What a Sigma Factor Domain Asks of a Nanobody

Our target is a sigma-70 region 2 domain-containing protein from a Verrucomicrobiota bacterium; sigma factors of this family help RNA polymerase recognize promoters.

Target sequence: MHTEATAAQPDVSELDLVKRCQQGDTTAFDELVTRYRTRIFGMIYNMVHNEQDAWDLAQDSFVKAWKSINRFRGKSSFYTRIYRIVMNVTIDWLRKKQVKGAGTEFGYERDDRLAAQETG

The binder is a nanobody, a single antibody domain that usually makes contact through three loops, CDR1, CDR2 and CDR3.

Starting binder sequence: QVQLVESGGGLVQPGGRLRLSCAASGFTFSSYYMQWYRQSPGTERELVAAIYPDGSSTDYGDSVKGRFTISRDNAKTTVYLEMNSLKPEDTATYYCSAVNFDAYYWGRGTQVTVSS

Both chains are numbered sequentially from their first residue. No laboratory measurement enters this account: the structures and the binding outcomes are all computed predictions.

Where does the nanobody sit? Mostly on target helices, over a surface with two characters. One part is greasy and aromatic: Tyr36, Ile40, Met43, Tyr79, Tyr83, Met87 and Ile91. The other is positively charged: Arg39, Arg84, Arg95 and Lys97. In the starting model, binder Phe101 in CDR3 packs among the greasy residues, while binder Asp102 and Asp59 form salt bridges with target Arg39 and Arg95. Each trial below changes the best design so far and is judged against it.

Would the N100R variant be preferred over the starting design for engaging the target? Binder Asn100, in CDR3, packs on target Tyr83. No, the starting design is predicted to bind better, and it stays in place. The model does not settle on a position for Arg100, so its contacts can't be read. One plausible reason is charge: arginine adds a positive group to a site already rich in arginines.

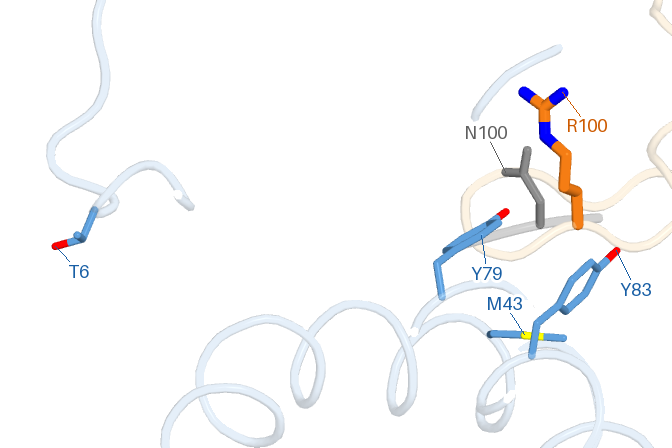
Close-up of N100R near target residues Met43, Tyr79 and Tyr83, with the old side chain gray, the new one orange and the target's residues blue. Dashes in these pictures mark polar contacts in a single prediction; some don't hold up in repeat predictions, and the text doesn't count them.

How would binding shift if the binder took on V99F/F101E? Both residues are in CDR3. Val99 packs on target Met43 and Met87, and its backbone hydrogen-bonds to Tyr83; Phe101 packs on Arg39, Ile40, Met43, Tyr79, Ile82 and Tyr83. It would likely weaken, by prediction, so neither substitution is kept. The new contacts are uncertain. Glutamate's charge probably suits the greasy surroundings of position 101 poorly, but the pair can't be separated here.

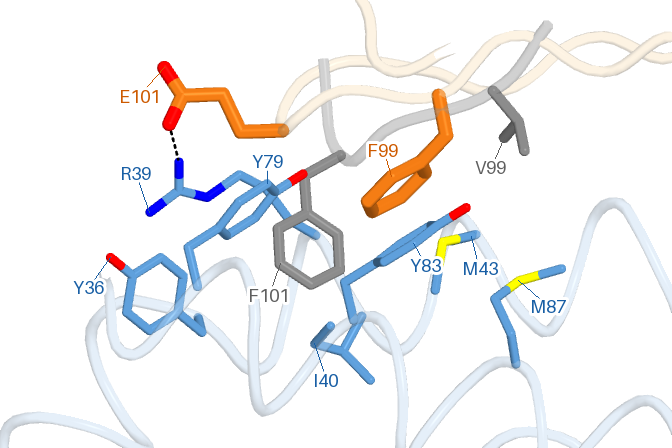
Close-up of V99F/F101E with target residues including Ile40, Met43, Tyr79 and Tyr83.

In which direction does Y33R/Y52E push binding? Binder Tyr33, in CDR1, packs on target Tyr83 and Met87 and makes a backbone hydrogen bond to Tyr83. Tyr52, in CDR2, packs on Arg84. Downward, the prediction says, and the starting design remains the reference. Neither new side chain is placed reliably. Losing the tyrosine ring at 33 may matter, though this trial can't say which substitution does the harm.

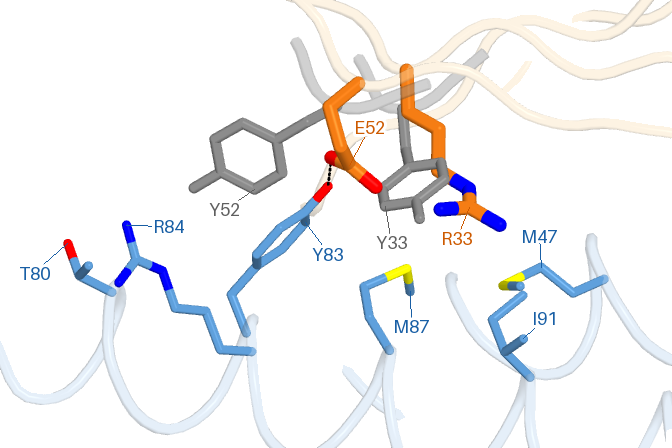
Close-up of Y33R/Y52E near target residues Tyr83, Arg84, Met87 and Ile91.

Would the D102P/A103T variant be preferred for engaging the target? In CDR3, binder Asp102 forms a salt bridge with target Arg39, while its neighbor Ala103 has no steady contact. No, the reference is predicted to bind better, so both residues stay. The variant's contacts are unclear, but proline has no charge with which to answer Arg39, which is a likely part of the loss.

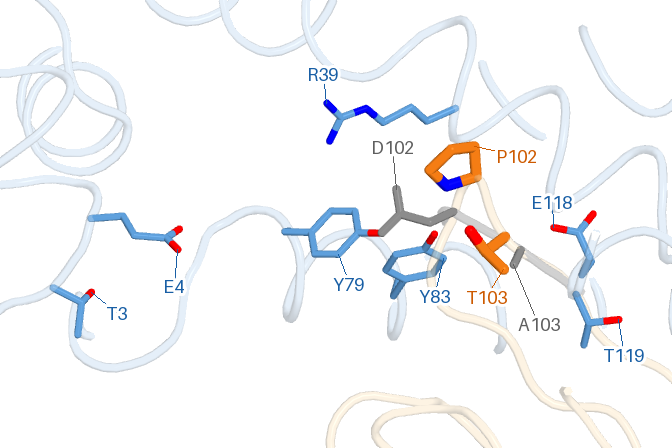
Close-up of D102P/A103T near target residues Arg39, Tyr79 and Tyr83.

What if position 102 changes alone, as D102Y? The residue at stake is again the binder aspartate paired with target Arg39. Binding would likely weaken, according to the prediction, and Asp102 is retained. Tyr102 has no dependable position in the model. Tyrosine is larger and can hydrogen-bond, but it lacks aspartate's negative charge, so the missing salt bridge is again a reasonable suspect.

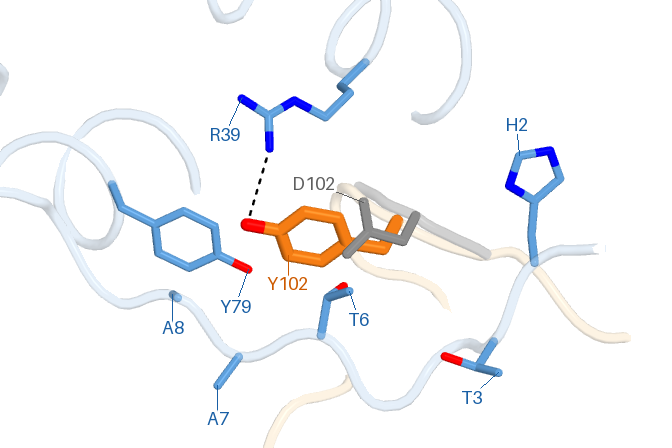
Close-up of D102Y near target residues Arg39 and Tyr79.

In which direction does Y33R push binding on its own? Binder Tyr33 still packs on target Tyr83 and Met87, with its backbone bonded to Tyr83. Downward, by prediction; the best design so far is unchanged. Arg33's contacts remain unresolved. With no partner substitution to share the blame, the change at 33 is itself unfavorable, probably because a charged chain replaces an aromatic ring beside greasy residues.

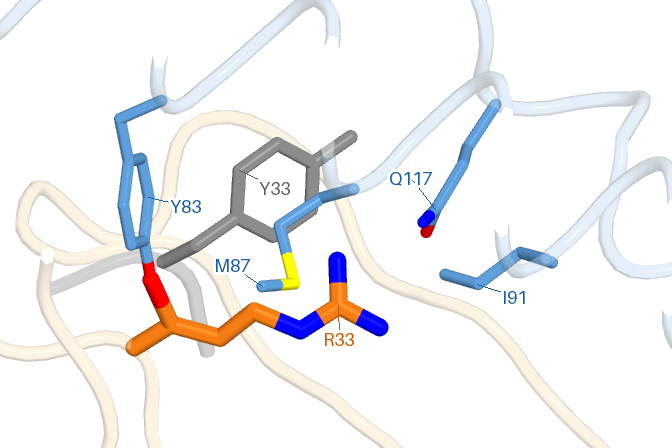
Close-up of Y33R near target residues Tyr83, Met87 and Ile91.

Would the Y32L/Y105F variant be preferred? Binder Tyr32, in CDR1, only grazes target Tyr83; Tyr105, in CDR3, has no lasting contact. No, the reference is predicted to bind better, and both tyrosines stay. The model gives no trustworthy new contacts, and the old ones are too slight to explain the loss.

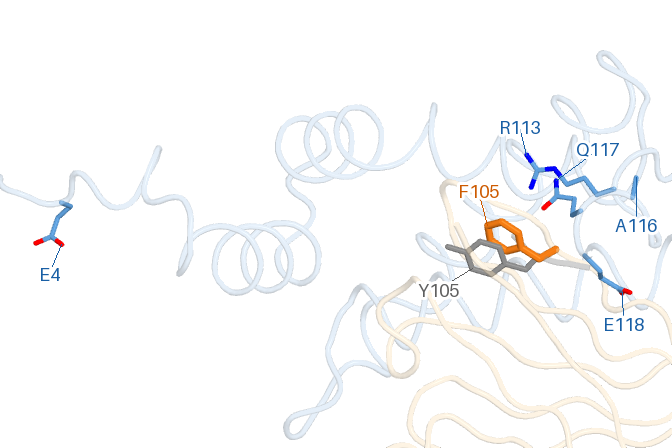
Close-up of Y105F near target residues Glu4, Arg113 and Gln117.

How would binding shift with Y33P/N100D? Binder Tyr33 and Asn100 both pack on target Tyr83, from CDR1 and CDR3; Tyr33 also reaches Met87. It would probably weaken, the prediction says, and the pair is set aside. The variant's contacts can't be trusted. Proline, like arginine before it, lacks an aromatic ring at 33, which may contribute; the part played by Asp100 stays open.

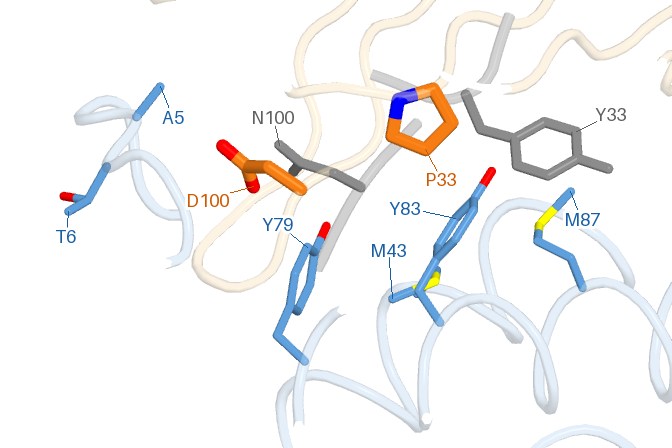
Close-up of Y33P/N100D near target residues Met43, Tyr79, Tyr83 and Met87.

In which direction does Q35I/Y52W push binding? Binder Gln35, in CDR1, lightly touches target Met47, Met87 and Ile91, while Tyr52, in CDR2, packs on Arg84. Upward, and by a large predicted margin: this variant becomes the best design so far. The pose shifts. Ile35 lightly touches Met47, and Trp52 still packs on Arg84. A greasy side chain may suit position 35 better than a polar one, but the gain belongs to the pair.

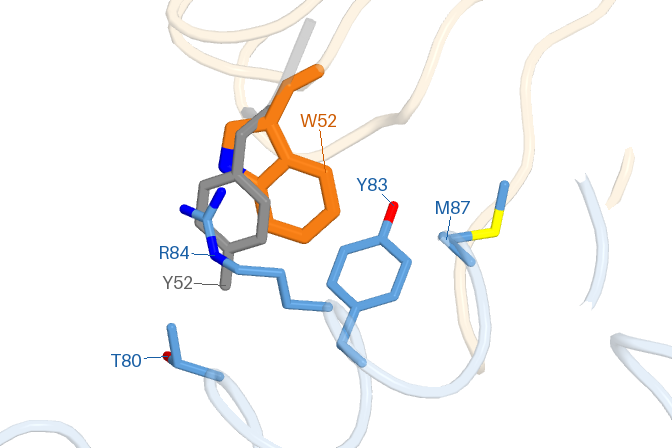
Close-up of Y52W near target residues Tyr83, Arg84 and Met87.

With Ile35 and Trp52 now in place, would the N100Q/Y104R variant be preferred? In CDR3, binder Asn100 packs on target Tyr83; Tyr104 packs on Asn46, and its side chain hydrogen-bonds to that residue's backbone. No, the reference is predicted to bind far better and is kept. Yet the variant gains contacts: Gln100 bonds to Tyr79, and Arg104 bonds to the backbones of Met43 and Asn46. More bonds evidently don't guarantee a better prediction; the loss of the aromatic ring at 104 may count for more.

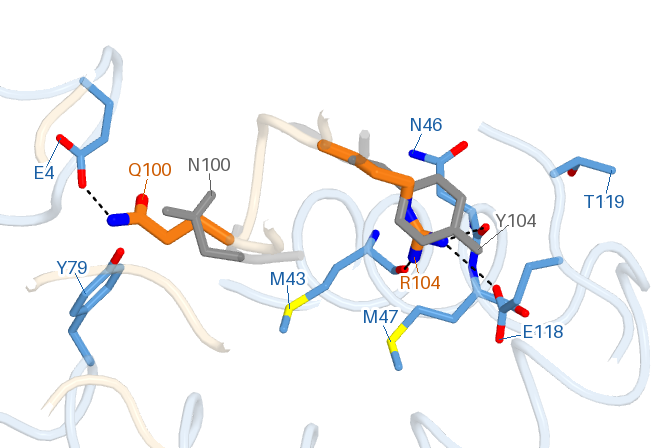
Close-up of N100Q/Y104R near target residues Met43, Asn46, Met47 and Tyr79.

How would binding shift with Y32F/S56L? Binder Tyr32 grazes target Tyr83, and Ser56, in CDR2, grazes Arg84. It would likely weaken, by prediction, so both residues remain as they were. Phe32 still only grazes Tyr83, Leu56 has no steady contact, and the pose shifts so that Tyr33 loses its backbone hydrogen bond to Tyr83. That lost bond is a possible reason, though neither substitution can be singled out.

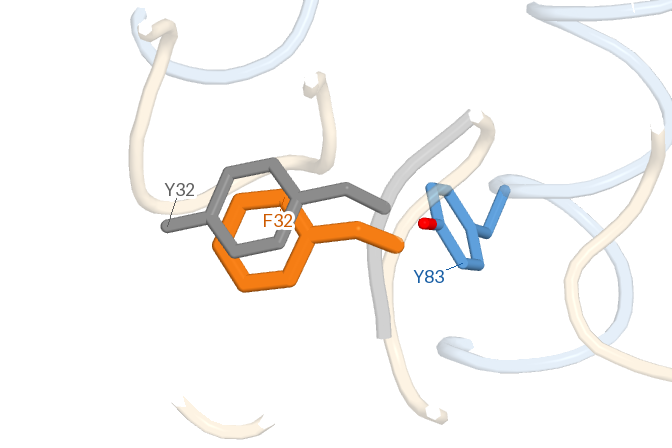
Close-up of Y32F near target residue Tyr83.

In which direction does S31D/Y104E push binding? Binder Ser31, in CDR1, lightly touches target Tyr83. Tyr104 packs on Asn46 and bonds to its backbone. Downward, and strongly so in the prediction; the best design so far stands. The new contacts are unresolved. Glutamate, like arginine at the same position, replaces an aromatic ring with a charged chain, a likely but unproven cause.

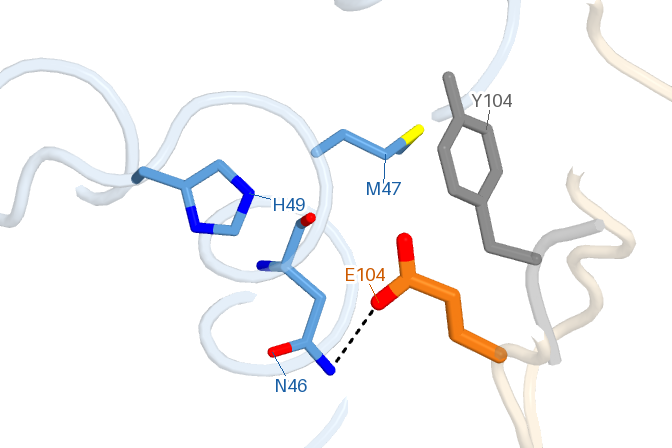
Close-up of Y104E near target residues Asn46, Met47 and His49.

Would the W52F/F101I variant be preferred? Binder Trp52 packs on target Arg84. Phe101 packs on Tyr36, Arg39, Ile40, Met43, Tyr79, Ile82, Tyr83 and Val86. Yes, it is predicted to bind better, and both substitutions are carried forward. Phe52 still packs on Arg84, and Ile101 keeps most of its predecessor's neighbors, losing Ile82 and Val86. Asp102 gains a hydrogen bond to Tyr79. Isoleucine is smaller but still greasy, which may be enough for this pocket; credit is shared by the pair.

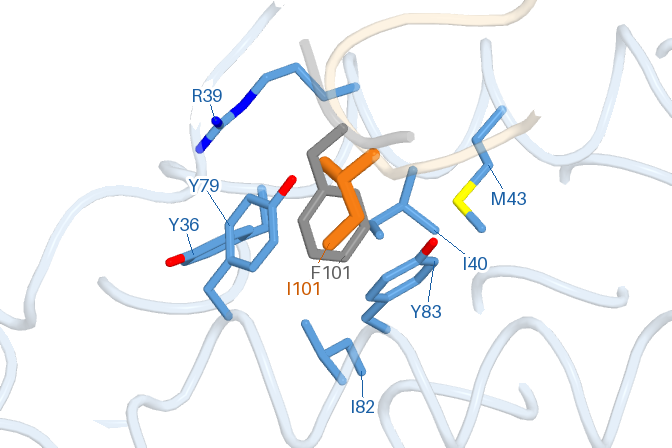
Close-up of F101I among target residues Tyr36, Ile40, Met43, Tyr79 and Tyr83.

How would binding shift with T28D/A103I? Binder Thr28, in CDR1, and Ala103, in CDR3, have no steady target contact. It would probably weaken, the prediction says, so neither is adopted. The new residues also make no steady contact, but the pose moves: Tyr60 gains a backbone hydrogen bond to target Arg95, Asp62 packs on Arg95, and Asp102 loses its bond to Tyr79. With gains and losses side by side, the contacts don't explain the result.

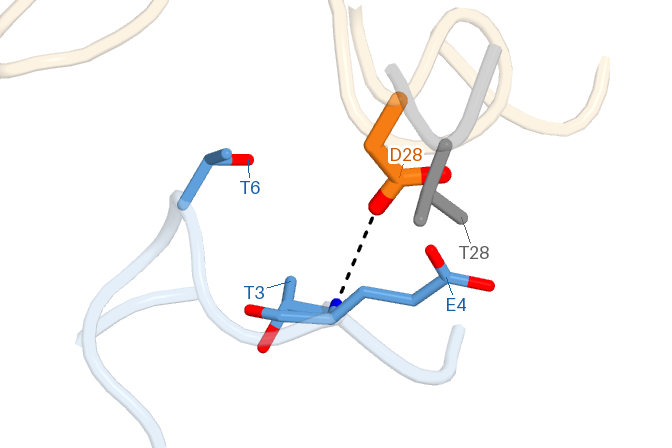
Close-up of T28D near target residues Thr3, Glu4 and Thr6.

In which direction does N100D/Y104F push binding? Binder Asn100 packs on target Tyr83, and Tyr104 packs on Gly42, Met43 and Asn46. Nowhere, by prediction; it stays about level, and the best design so far is kept. Asp100 still packs on Tyr83, while Phe104 keeps only Asn46. Val99 loses Met87, and Asp102 loses its bond to Tyr79. Phenylalanine preserves the ring at 104, which may help limit the damage.

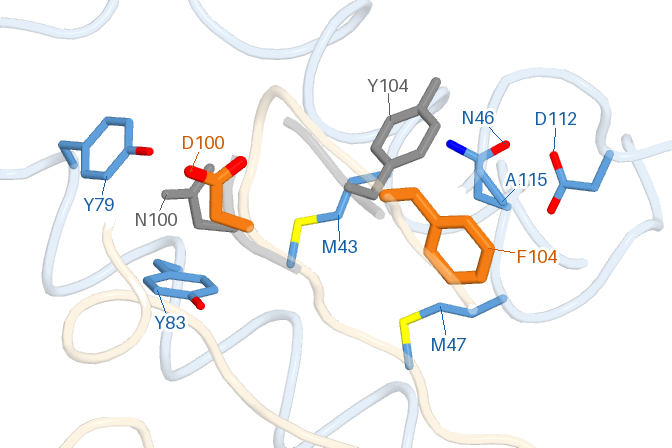
Close-up of N100D/Y104F near target residues Met43, Asn46, Tyr79 and Tyr83.

Would the F52D variant be preferred? Binder Phe52, in CDR2, packs on target Arg84. Yes, it is predicted to bind better, and Asp52 enters the best design so far. It forms a salt bridge with Arg84, while elsewhere Leu47 loses its packing on Ile91 and Asp59 its salt bridge with Arg95. Opposite charges offer a simple reason: aspartate can answer the arginine directly, apparently outweighing those losses.

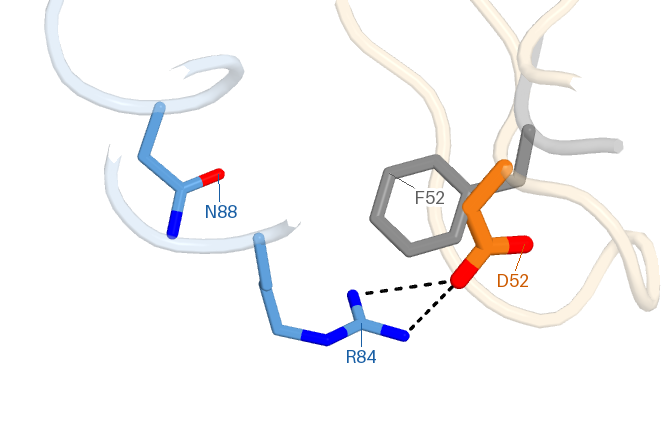
Close-up of F52D near target residues Arg84 and Asn88.

That variant is the overall best, predicted to bind far better than the starting design. It differs by Ile35, Asp52 and Ile101.

Final binder sequence: QVQLVESGGGLVQPGGRLRLSCAASGFTFSSYYMIWYRQSPGTERELVAAIDPDGSSTDYGDSVKGRFTISRDNAKTTVYLEMNSLKPEDTATYYCSAVNIDAYYWGRGTQVTVSS

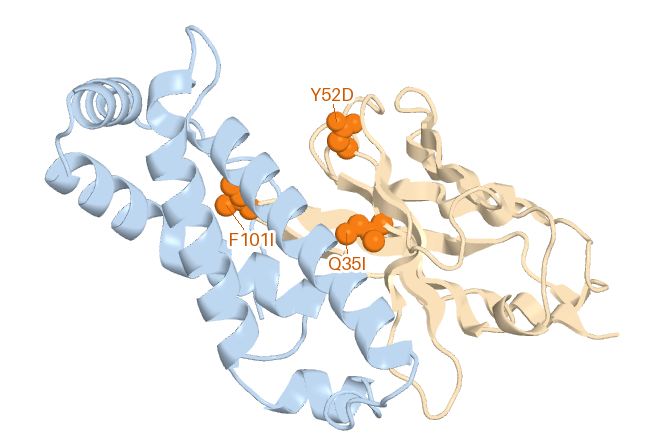
The whole final complex, with the target pale blue, the binder pale orange and the side chains that differ from the start shown as orange spheres.

So what does this target want from a binder? The predictions favor a greasy CDR3 residue at 101, set among target Tyr36, Ile40, Met43, Tyr79 and Tyr83. Phenylalanine serves and isoleucine appears in the better pair, while glutamate appears in a losing one. Beside it, they favor aspartate at 102, facing Arg39; proline and tyrosine both accompany losses.

In CDR1, keep tyrosine at 33, against Tyr83 and Met87: arginine fails even alone. At 104, keep an aromatic residue near Asn46; charged replacements appear only in the heavily losing pairs. At 52, aromatic residues can pack on Arg84, but aspartate is predicted to do better than phenylalanine. Isoleucine at 35 is promising, though never tested alone.

What should be avoided? Above all, arginine at 33 or 100, and the loss of negative charge at 102. Be wary, too, of altering residues that hardly touch the target, since several such changes accompany predicted losses the contacts can't explain.